Client: The target is a YbaB/EbfC DNA-binding family protein from Actinoplanes, possibly just one domain of it: MPQDPDDLLIDWQQRVGQQTEASRELSHRMQQVNGSAESPDGDVVVTVDHAGGLSSLTLADEAMRLYPEELAELIMATNRRAQSRLSEEMGELVKGMFGSDSATTSFIAGTYAEQFPASEDDEREGRGR

The starting minibinder is: MSKSKKSKKVSLLLALILKYIFPQFKQDLEELREKGKDNEDVLEKLFEQYKDSVEEIIEEIEQ

In silico complex, binder last:
Amino acid sequence: MPQDPDDLLIDWQQRVGQQTEASRELSHRMQQVNGSAESPDGDVVVTVDHAGGLSSLTLADEAMRLYPEELAELIMATNRRAQSRLSEEMGELVKGMFGSDSATTSFIAGTYAEQFPASEDDEREGRGR
Amino acid sequence: MSKSKKSKKVSLLLALILKYIFPQFKQDLEELREKGKDNEDVLEKLFEQYKDSVEEIIEEIEQ
């Protein structure tokens, strides 16, 4: 049954309004997500923001006893762990909002997991002692 | 808020929000083709509604 163009506009206005509200909520919640991690001894603590950018770096006095190359490597490893934690937290957020089967969950969680991979850094923790 | 050194890149958040919006826009456009395809005024109104929505979200994200 053909619809009047004005009926289409009303339907679209309602859908666009609902989508805008949902988009603002999603954006707001994603911006609240951070990732944080610490080195095995706690000497390095890193926090990354919702985009994976470094937002906080804390070095204990004990970290300053490392050779510069060792400290740099420890910071980078801790940063990768913080980014992996961000990906996990983002995945949990979108699963809670949209369910595990939603296309939105898939592309957001998948994008973060691809950008900030996990697993191998956790296994290295046992070797670096 | 500090400026990114990568001023040419769309932020990760913005890119994902736009990707979240696009399926609904595409569905509405397909509905237009099936029900109101010959009316350019309706197409322009649909585009304007999505443009306004996206601009609002961009301002919120990038502020």

Where do they meet?

Consultant: Along a mostly helical surface of the target. The binder's first helix lays Leu12, Leu13, Leu16, Ile17 and Tyr20 against a largely hydrophobic patch that includes target Leu26, Met30, Phe107, Ile108 and Tyr112. Both binder helices meet target Trp12, and acidic binder residues pair with target Arg15 and Arg24. Every structure and outcome here is computed rather than measured, with each effect drawn from comparing predicted interfaces.

Client: The starting design is the baseline, then. How would you rate p.Lys19Leu+p.Glu56Ala as a change to its binding?

Consultant: Very harmful, by prediction. In the baseline, binder Lys19 lies against target Phe107, and Glu56 on the second helix forms a salt bridge with target Arg24. Alanine cannot keep that bridge, but the variant has no reliable placement, and either mutation could be responsible.

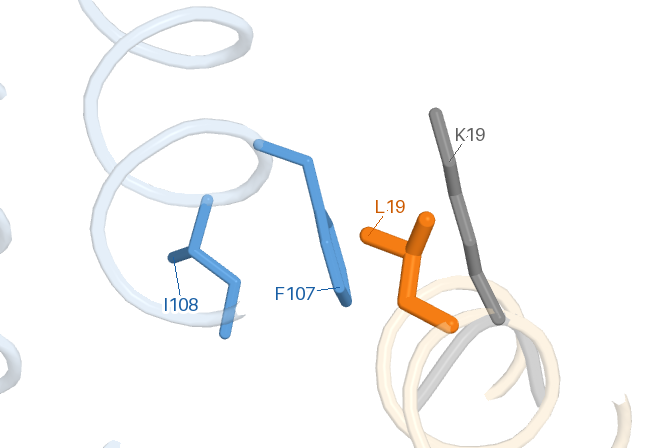
Binder p.Lys19Leu near target Phe107 and Ile108, overlaid on the earlier pose, with the old side chain gray, the new one orange and target residues blue. In every panel, a dashed line is a polar contact in that particular model; a bond that most other predictions lack is treated as absent in the text.

Client: Would you categorise p.Gln24Tyr as enhancing affinity, reducing it or leaving it alone?

Consultant: Sharply reducing it, in the model. Gln24, on the first helix, only grazes target Arg15 and Gln19, yet with tyrosine the binding arrangement becomes uncertain. A bulky ring may not suit that polar edge, though such light contacts hardly explain the drop.

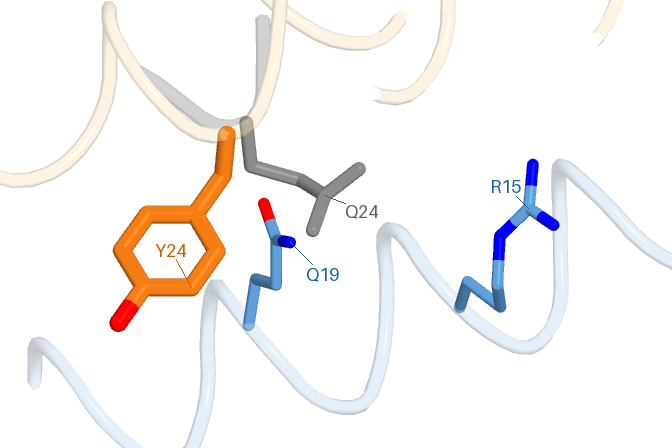
Binder p.Gln24Tyr beside target Arg15 and Gln19.

Client: I'm curious whether p.Leu12Asn+p.Lys19Arg holds the target more firmly than the baseline does.

Consultant: No, it is predicted to hold far less firmly, and no dependable complex emerges. Binder Leu12 normally rests on target Tyr112, and Lys19 on Phe107. Arginine keeps the charge, while asparagine puts a polar amide where a hydrocarbon met an aromatic ring. That makes asparagine the likelier culprit, although this round cannot separate them.

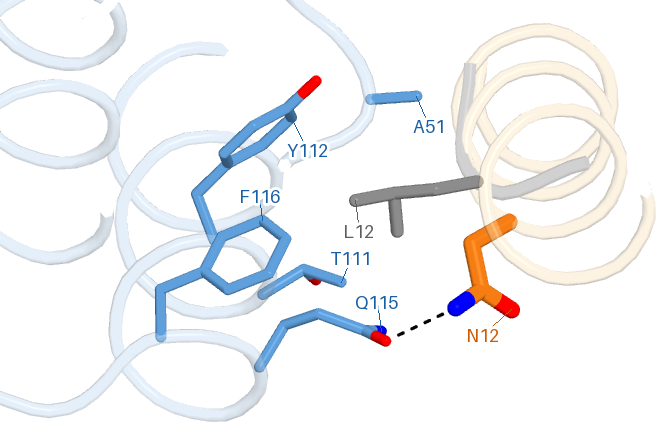
Binder p.Leu12Asn among target Ala51, Thr111, Tyr112, Gln115 and Phe116.

Client: Is the p.Leu46Met variant going to bind worse?

Consultant: No, it should bind about equally, by prediction. Like leucine, methionine on the second helix lies against target Trp12, and it adds a backbone hydrogen bond there. Elsewhere, binder Val42 leaves Trp12, Gln49 leaves target Val16, and Tyr20 loses its backbone hydrogen bond to target Gln19. Gains and losses may cancel, and the baseline stays.

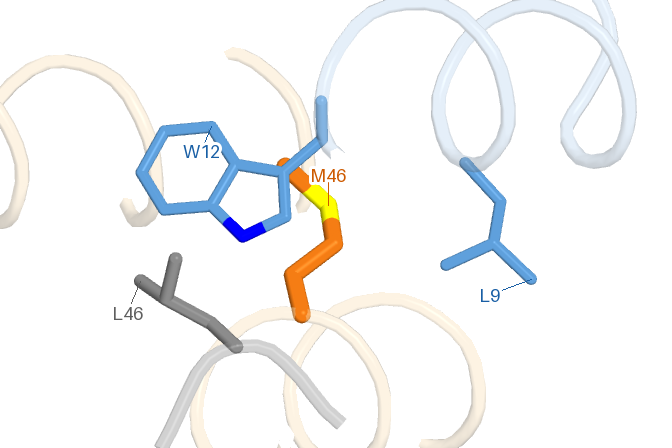
Binder p.Leu46Met next to target Leu9 and Trp12.

Client: What rating does p.Lys19His+p.Glu31Asp get?

Consultant: Harmful, the prediction says. Histidine keeps the contact with target Phe107. Binder Glu31, however, touched target Leu8 and formed a salt bridge with Arg15, and aspartate does neither consistently. Binder Lys45 also loses target Leu9. Aspartate is one carbon shorter, so I suspect it has the charge without the reach, though histidine may contribute.

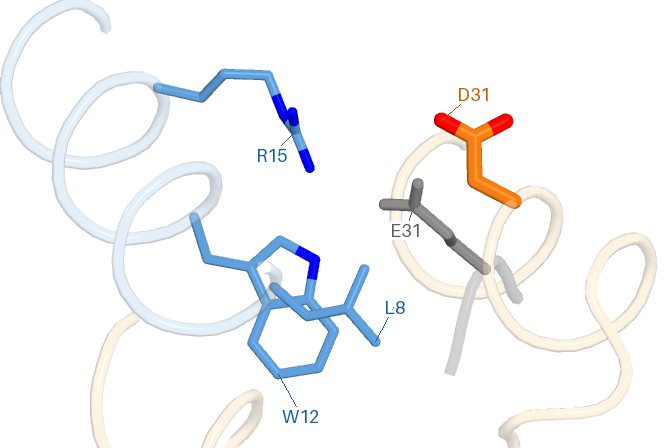
Binder p.Glu31Asp with target Leu8, Trp12 and Arg15.

Client: Which category does p.Ile21Met fall into?

Consultant: Affinity-enhancing, as modelled, so it becomes the baseline. Both residues touch target Ser23 from the first helix, and binder Tyr20 actually loses its backbone hydrogen bond to target Gln19. Unbranched, flexible methionine may settle more easily against the target helix, but the contacts alone don't account for the gain.

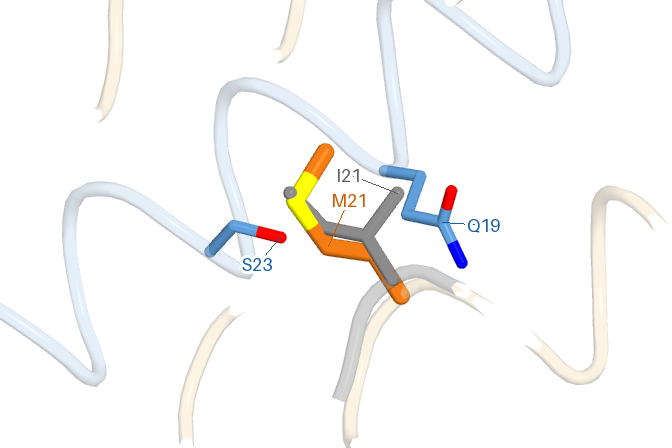
Binder p.Ile21Met near target Gln19 and Ser23.

Client: Does p.Leu12Tyr+p.Leu46Phe give a firmer hold than this new baseline?

Consultant: No, a much looser one is expected. The binder's Leu12 met target Tyr112 and its Leu46 met target Trp12. Adding rings beside rings can improve packing if there is room, but here the model cannot position the binder convincingly, and the pair doesn't reveal which mutation is at fault.

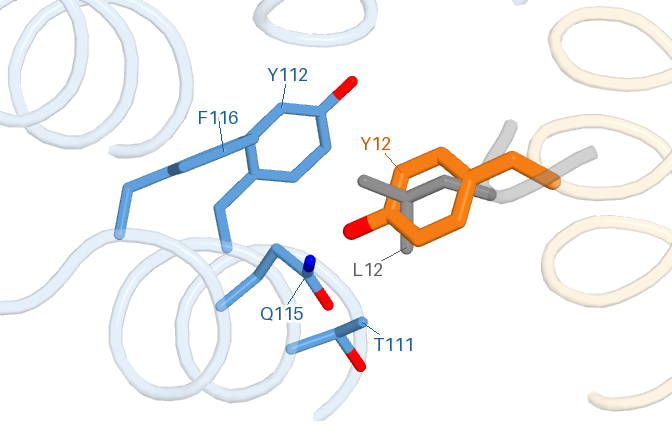
Binder p.Leu12Tyr with target Thr111, Tyr112, Gln115 and Phe116.

Client: Will p.Leu16Phe bind worse?

Consultant: Yes, far worse in the prediction, with no trustworthy binding position. Binder Leu16 nestles among target Phe107, Ile108, Thr111 and Tyr112. Phenylalanine is hydrophobic too, but larger, flat and rigid, so I infer that this pocket selects for shape as well as greasiness.

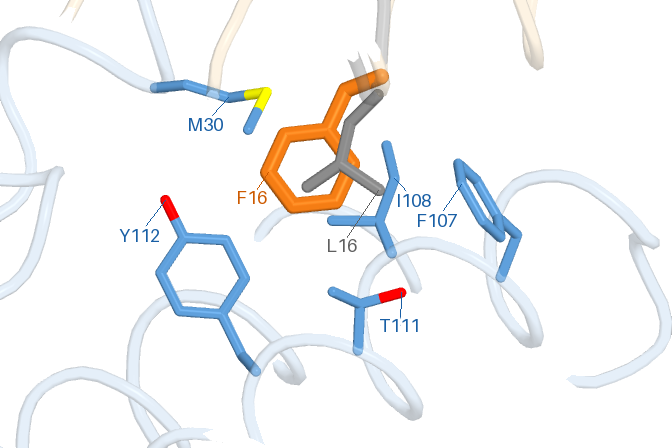
Binder p.Leu16Phe among target Met30, Phe107, Ile108, Thr111 and Tyr112.

Client: How do you rate p.Leu16Lys+p.Tyr50Phe?

Consultant: Most likely very harmful to binding, as the computed complex is again unreliable. Lysine brings a charge to Leu16's hydrophobic pocket, and burying a charge without a partner is costly. Binder Tyr50, which touched target Val16, only loses its hydroxyl. Lysine looks the bigger disturbance, but that is an inference.

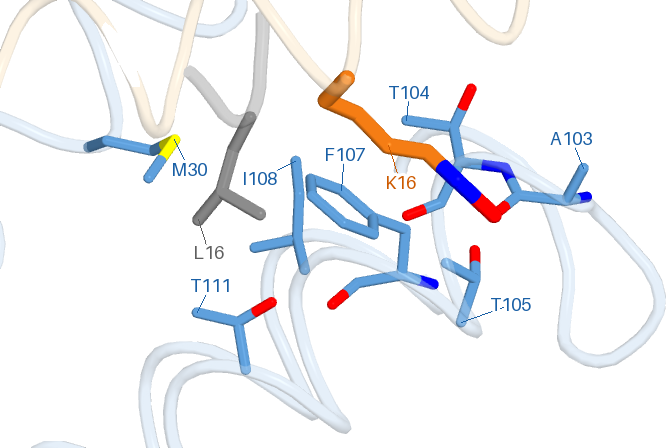
Binder p.Leu16Lys with target Met30, Ala103, Thr104, Thr105, Phe107, Ile108 and Thr111.

Client: And the category for p.Leu16Phe+p.Glu56Lys?

Consultant: Strongly affinity-reducing, by prediction, with the binder's placement left unresolved. In this baseline, Glu56 only brushes target Thr20 and Arg24. Lysine could repel that arginine, but phenylalanine in the Leu16 pocket already does comparable damage alone, so we learn little about reversing the charge.

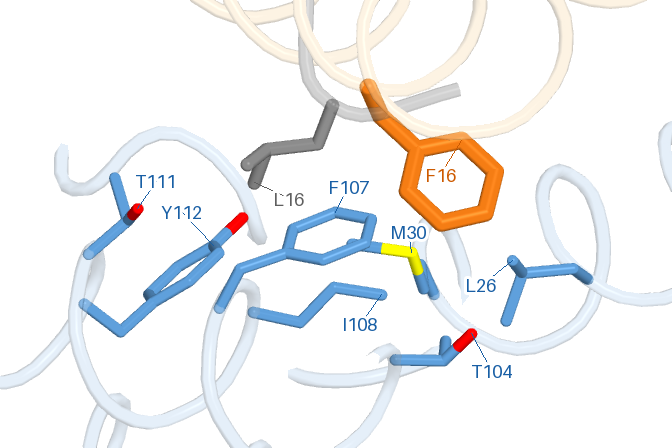
Binder p.Leu16Phe, overlaid on the earlier pose, with target Leu26, Met30, Thr104, Phe107, Ile108, Thr111 and Tyr112.

Client: I'd like to know whether p.Leu12Tyr by itself binds more firmly.

Consultant: No, its predicted binding is much weaker. Leucine's contact with target Tyr112 gives way to a complex too uncertain to read. This mutation is therefore enough to explain the result it gave with p.Leu46Phe. Taken with the asparagine variant, it suggests that binder position 12 needs a medium-sized, nonpolar side chain.

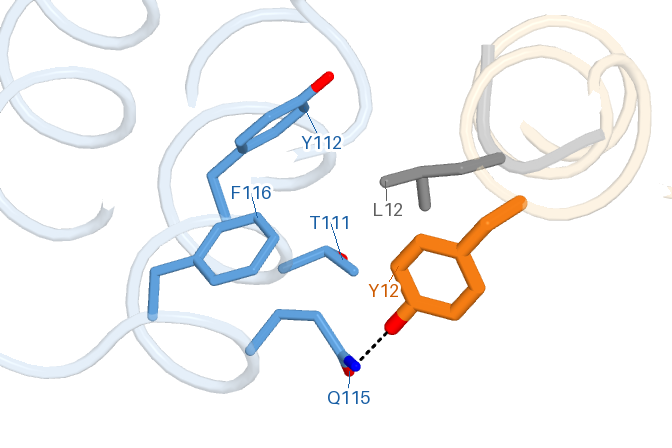
Binder p.Leu12Tyr beside target Thr111, Tyr112, Gln115 and Phe116.

Client: Is p.Gln49Thr+p.Ile61Asn going to bind worse?

Consultant: Yes, much worse, as computed. On the second helix, Gln49 reached target Gln13 and Val16, while the shorter threonine keeps only Val16. Ile61 just skimmed target Ser27 and Gln31, and asparagine hydrogen-bonds to both. Exposed hydrogen bonds compete with water and may earn little, and both new residues favor helices less. The contacts don't fully explain a loss this large.

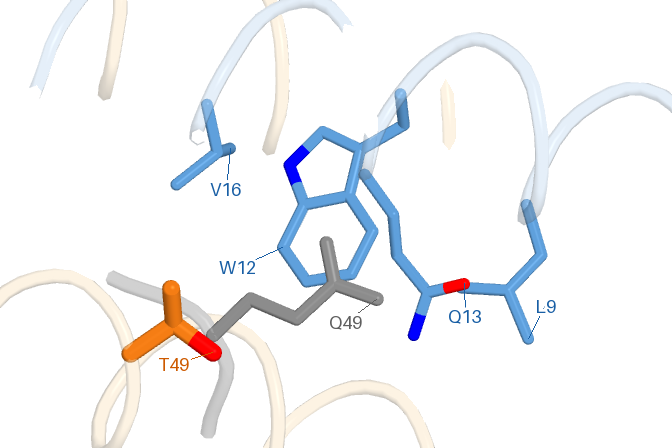
Binder p.Gln49Thr with target Leu9, Trp12, Gln13 and Val16.

Client: Rate p.Leu16Met+p.Lys19Tyr for me.

Consultant: Very harmful to predicted binding. Methionine keeps leucine's pocket neighbors and also reaches target Met30, while tyrosine touches Phe107 as lysine did. The contacts offer no clear cause. Methionine may fill the pocket less snugly, or removing lysine may matter. Touching more residues need not mean fitting better.

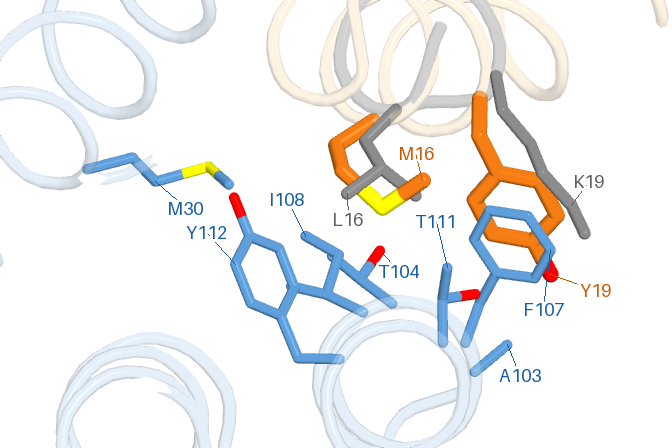
Binder p.Leu16Met+p.Lys19Tyr among target Met30, Ala103, Thr104, Phe107, Ile108, Thr111 and Tyr112.

Client: How would you classify p.Leu16Ala+p.Lys37Pro?

Consultant: Affinity-reducing in the model, though less severely. Alanine touches target Met30 and Ile108 but gives up Phe107, Thr111 and Tyr112. In the binder's loop, proline keeps Lys37's contact with target Pro5 but loses Leu8. Binder Ala15 now meets Phe107, Ile17 meets Ser23, Tyr20 regains its bond to Gln19, and Leu13 leaves His50. The helix may be shifting around an underfilled pocket, though proline could share the blame.

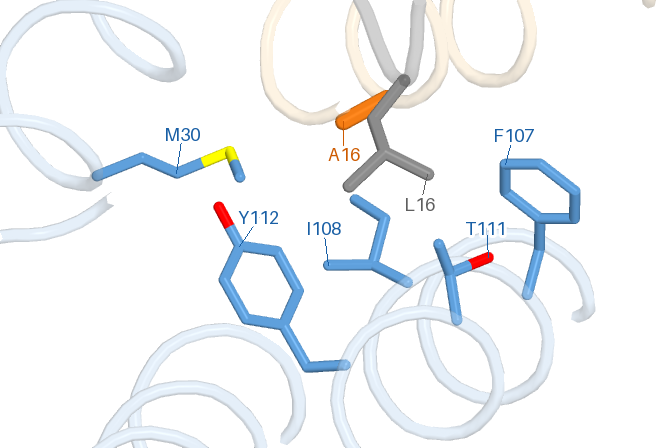
Binder p.Leu16Ala with target Met30, Phe107, Ile108, Thr111 and Tyr112.

Client: Does p.Pro23Ile+p.Leu46Phe leave the target more firmly bound?

Consultant: Yes, more firmly, by prediction, and both mutations join the baseline. Binder Pro23 had no lasting target contact, whereas isoleucine reaches Phe107 and may also regularize the first helix. Phe46 keeps target Trp12 and extends to Val16, which binder Tyr50 relinquishes. Binder Asp28 gains a hydrogen bond to target Gln19, and Ile57 meets Thr20. Wider hydrophobic coverage plausibly helps, but neither mutation can be credited alone.

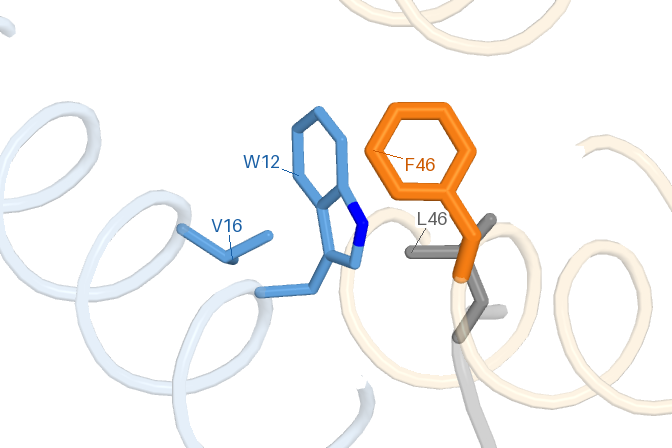
Binder p.Leu46Phe beside target Trp12 and Val16.

Client: On that baseline, will p.Leu16Phe bind worse?

Consultant: Yes, the model has it binding far worse. This time the contacts are readable: phenylalanine meets target Met30, Phe107, Ile108, Thr111 and Tyr112, just as leucine does, but binder Leu12 loses Tyr112. The larger ring may wedge that end of the helix away.

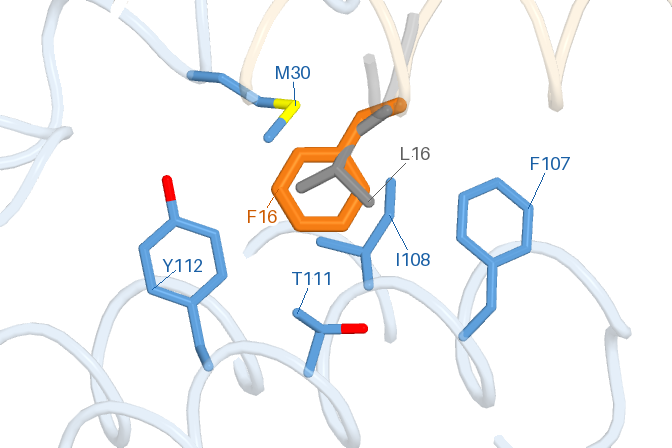
Binder p.Leu16Phe surrounded by target Met30, Phe107, Ile108, Thr111 and Tyr112.

Client: Which design comes out best overall?

Consultant: The one carrying p.Ile21Met+p.Pro23Ile+p.Leu46Phe. It is predicted to bind far better than the start, with a confidently modelled interface. Its sequence is: MSKSKKSKKVSLLLALILKYMFIQFKQDLEELREKGKDNEDVLEKFFEQYKDSVEEIIEEIEQ

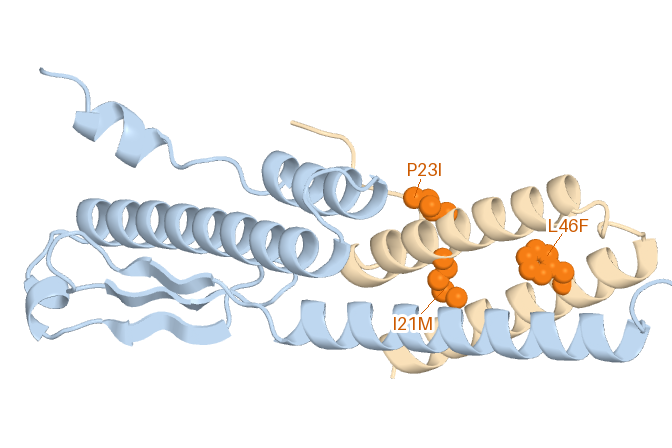
The whole final complex, with the target pale blue, the binder pale orange and side chains that differ from the start as orange spheres.

Client: So what does this target want from a binder?

Consultant: The predictions favor a closely fitted hydrophobic face on the first helix. That means leucine at binder position 16, in the pocket by target Phe107 and Ile108, and leucine at 12 against Tyr112. Leu13, Ile17 and Tyr20 complete that face, though no round tests them. Methionine is favored at 21, as is the combination of Ile23 against target Phe107 and Phe46 across Trp12 and Val16.

Around that core, the best model keeps binder Asp28 and Glu31 paired with target Arg15, Glu56 and Glu60 paired with Arg24, and Ser53 hydrogen-bonded to Thr20.

The clearest things to avoid are phenylalanine at binder position 16 and tyrosine at 12 or 24. With less certainty, since the evidence comes from paired mutations, the predictions also discourage polar, charged or tiny residues in the leucine sites, methionine at 16, replacing Lys19, and shortening Glu31 or Gln49.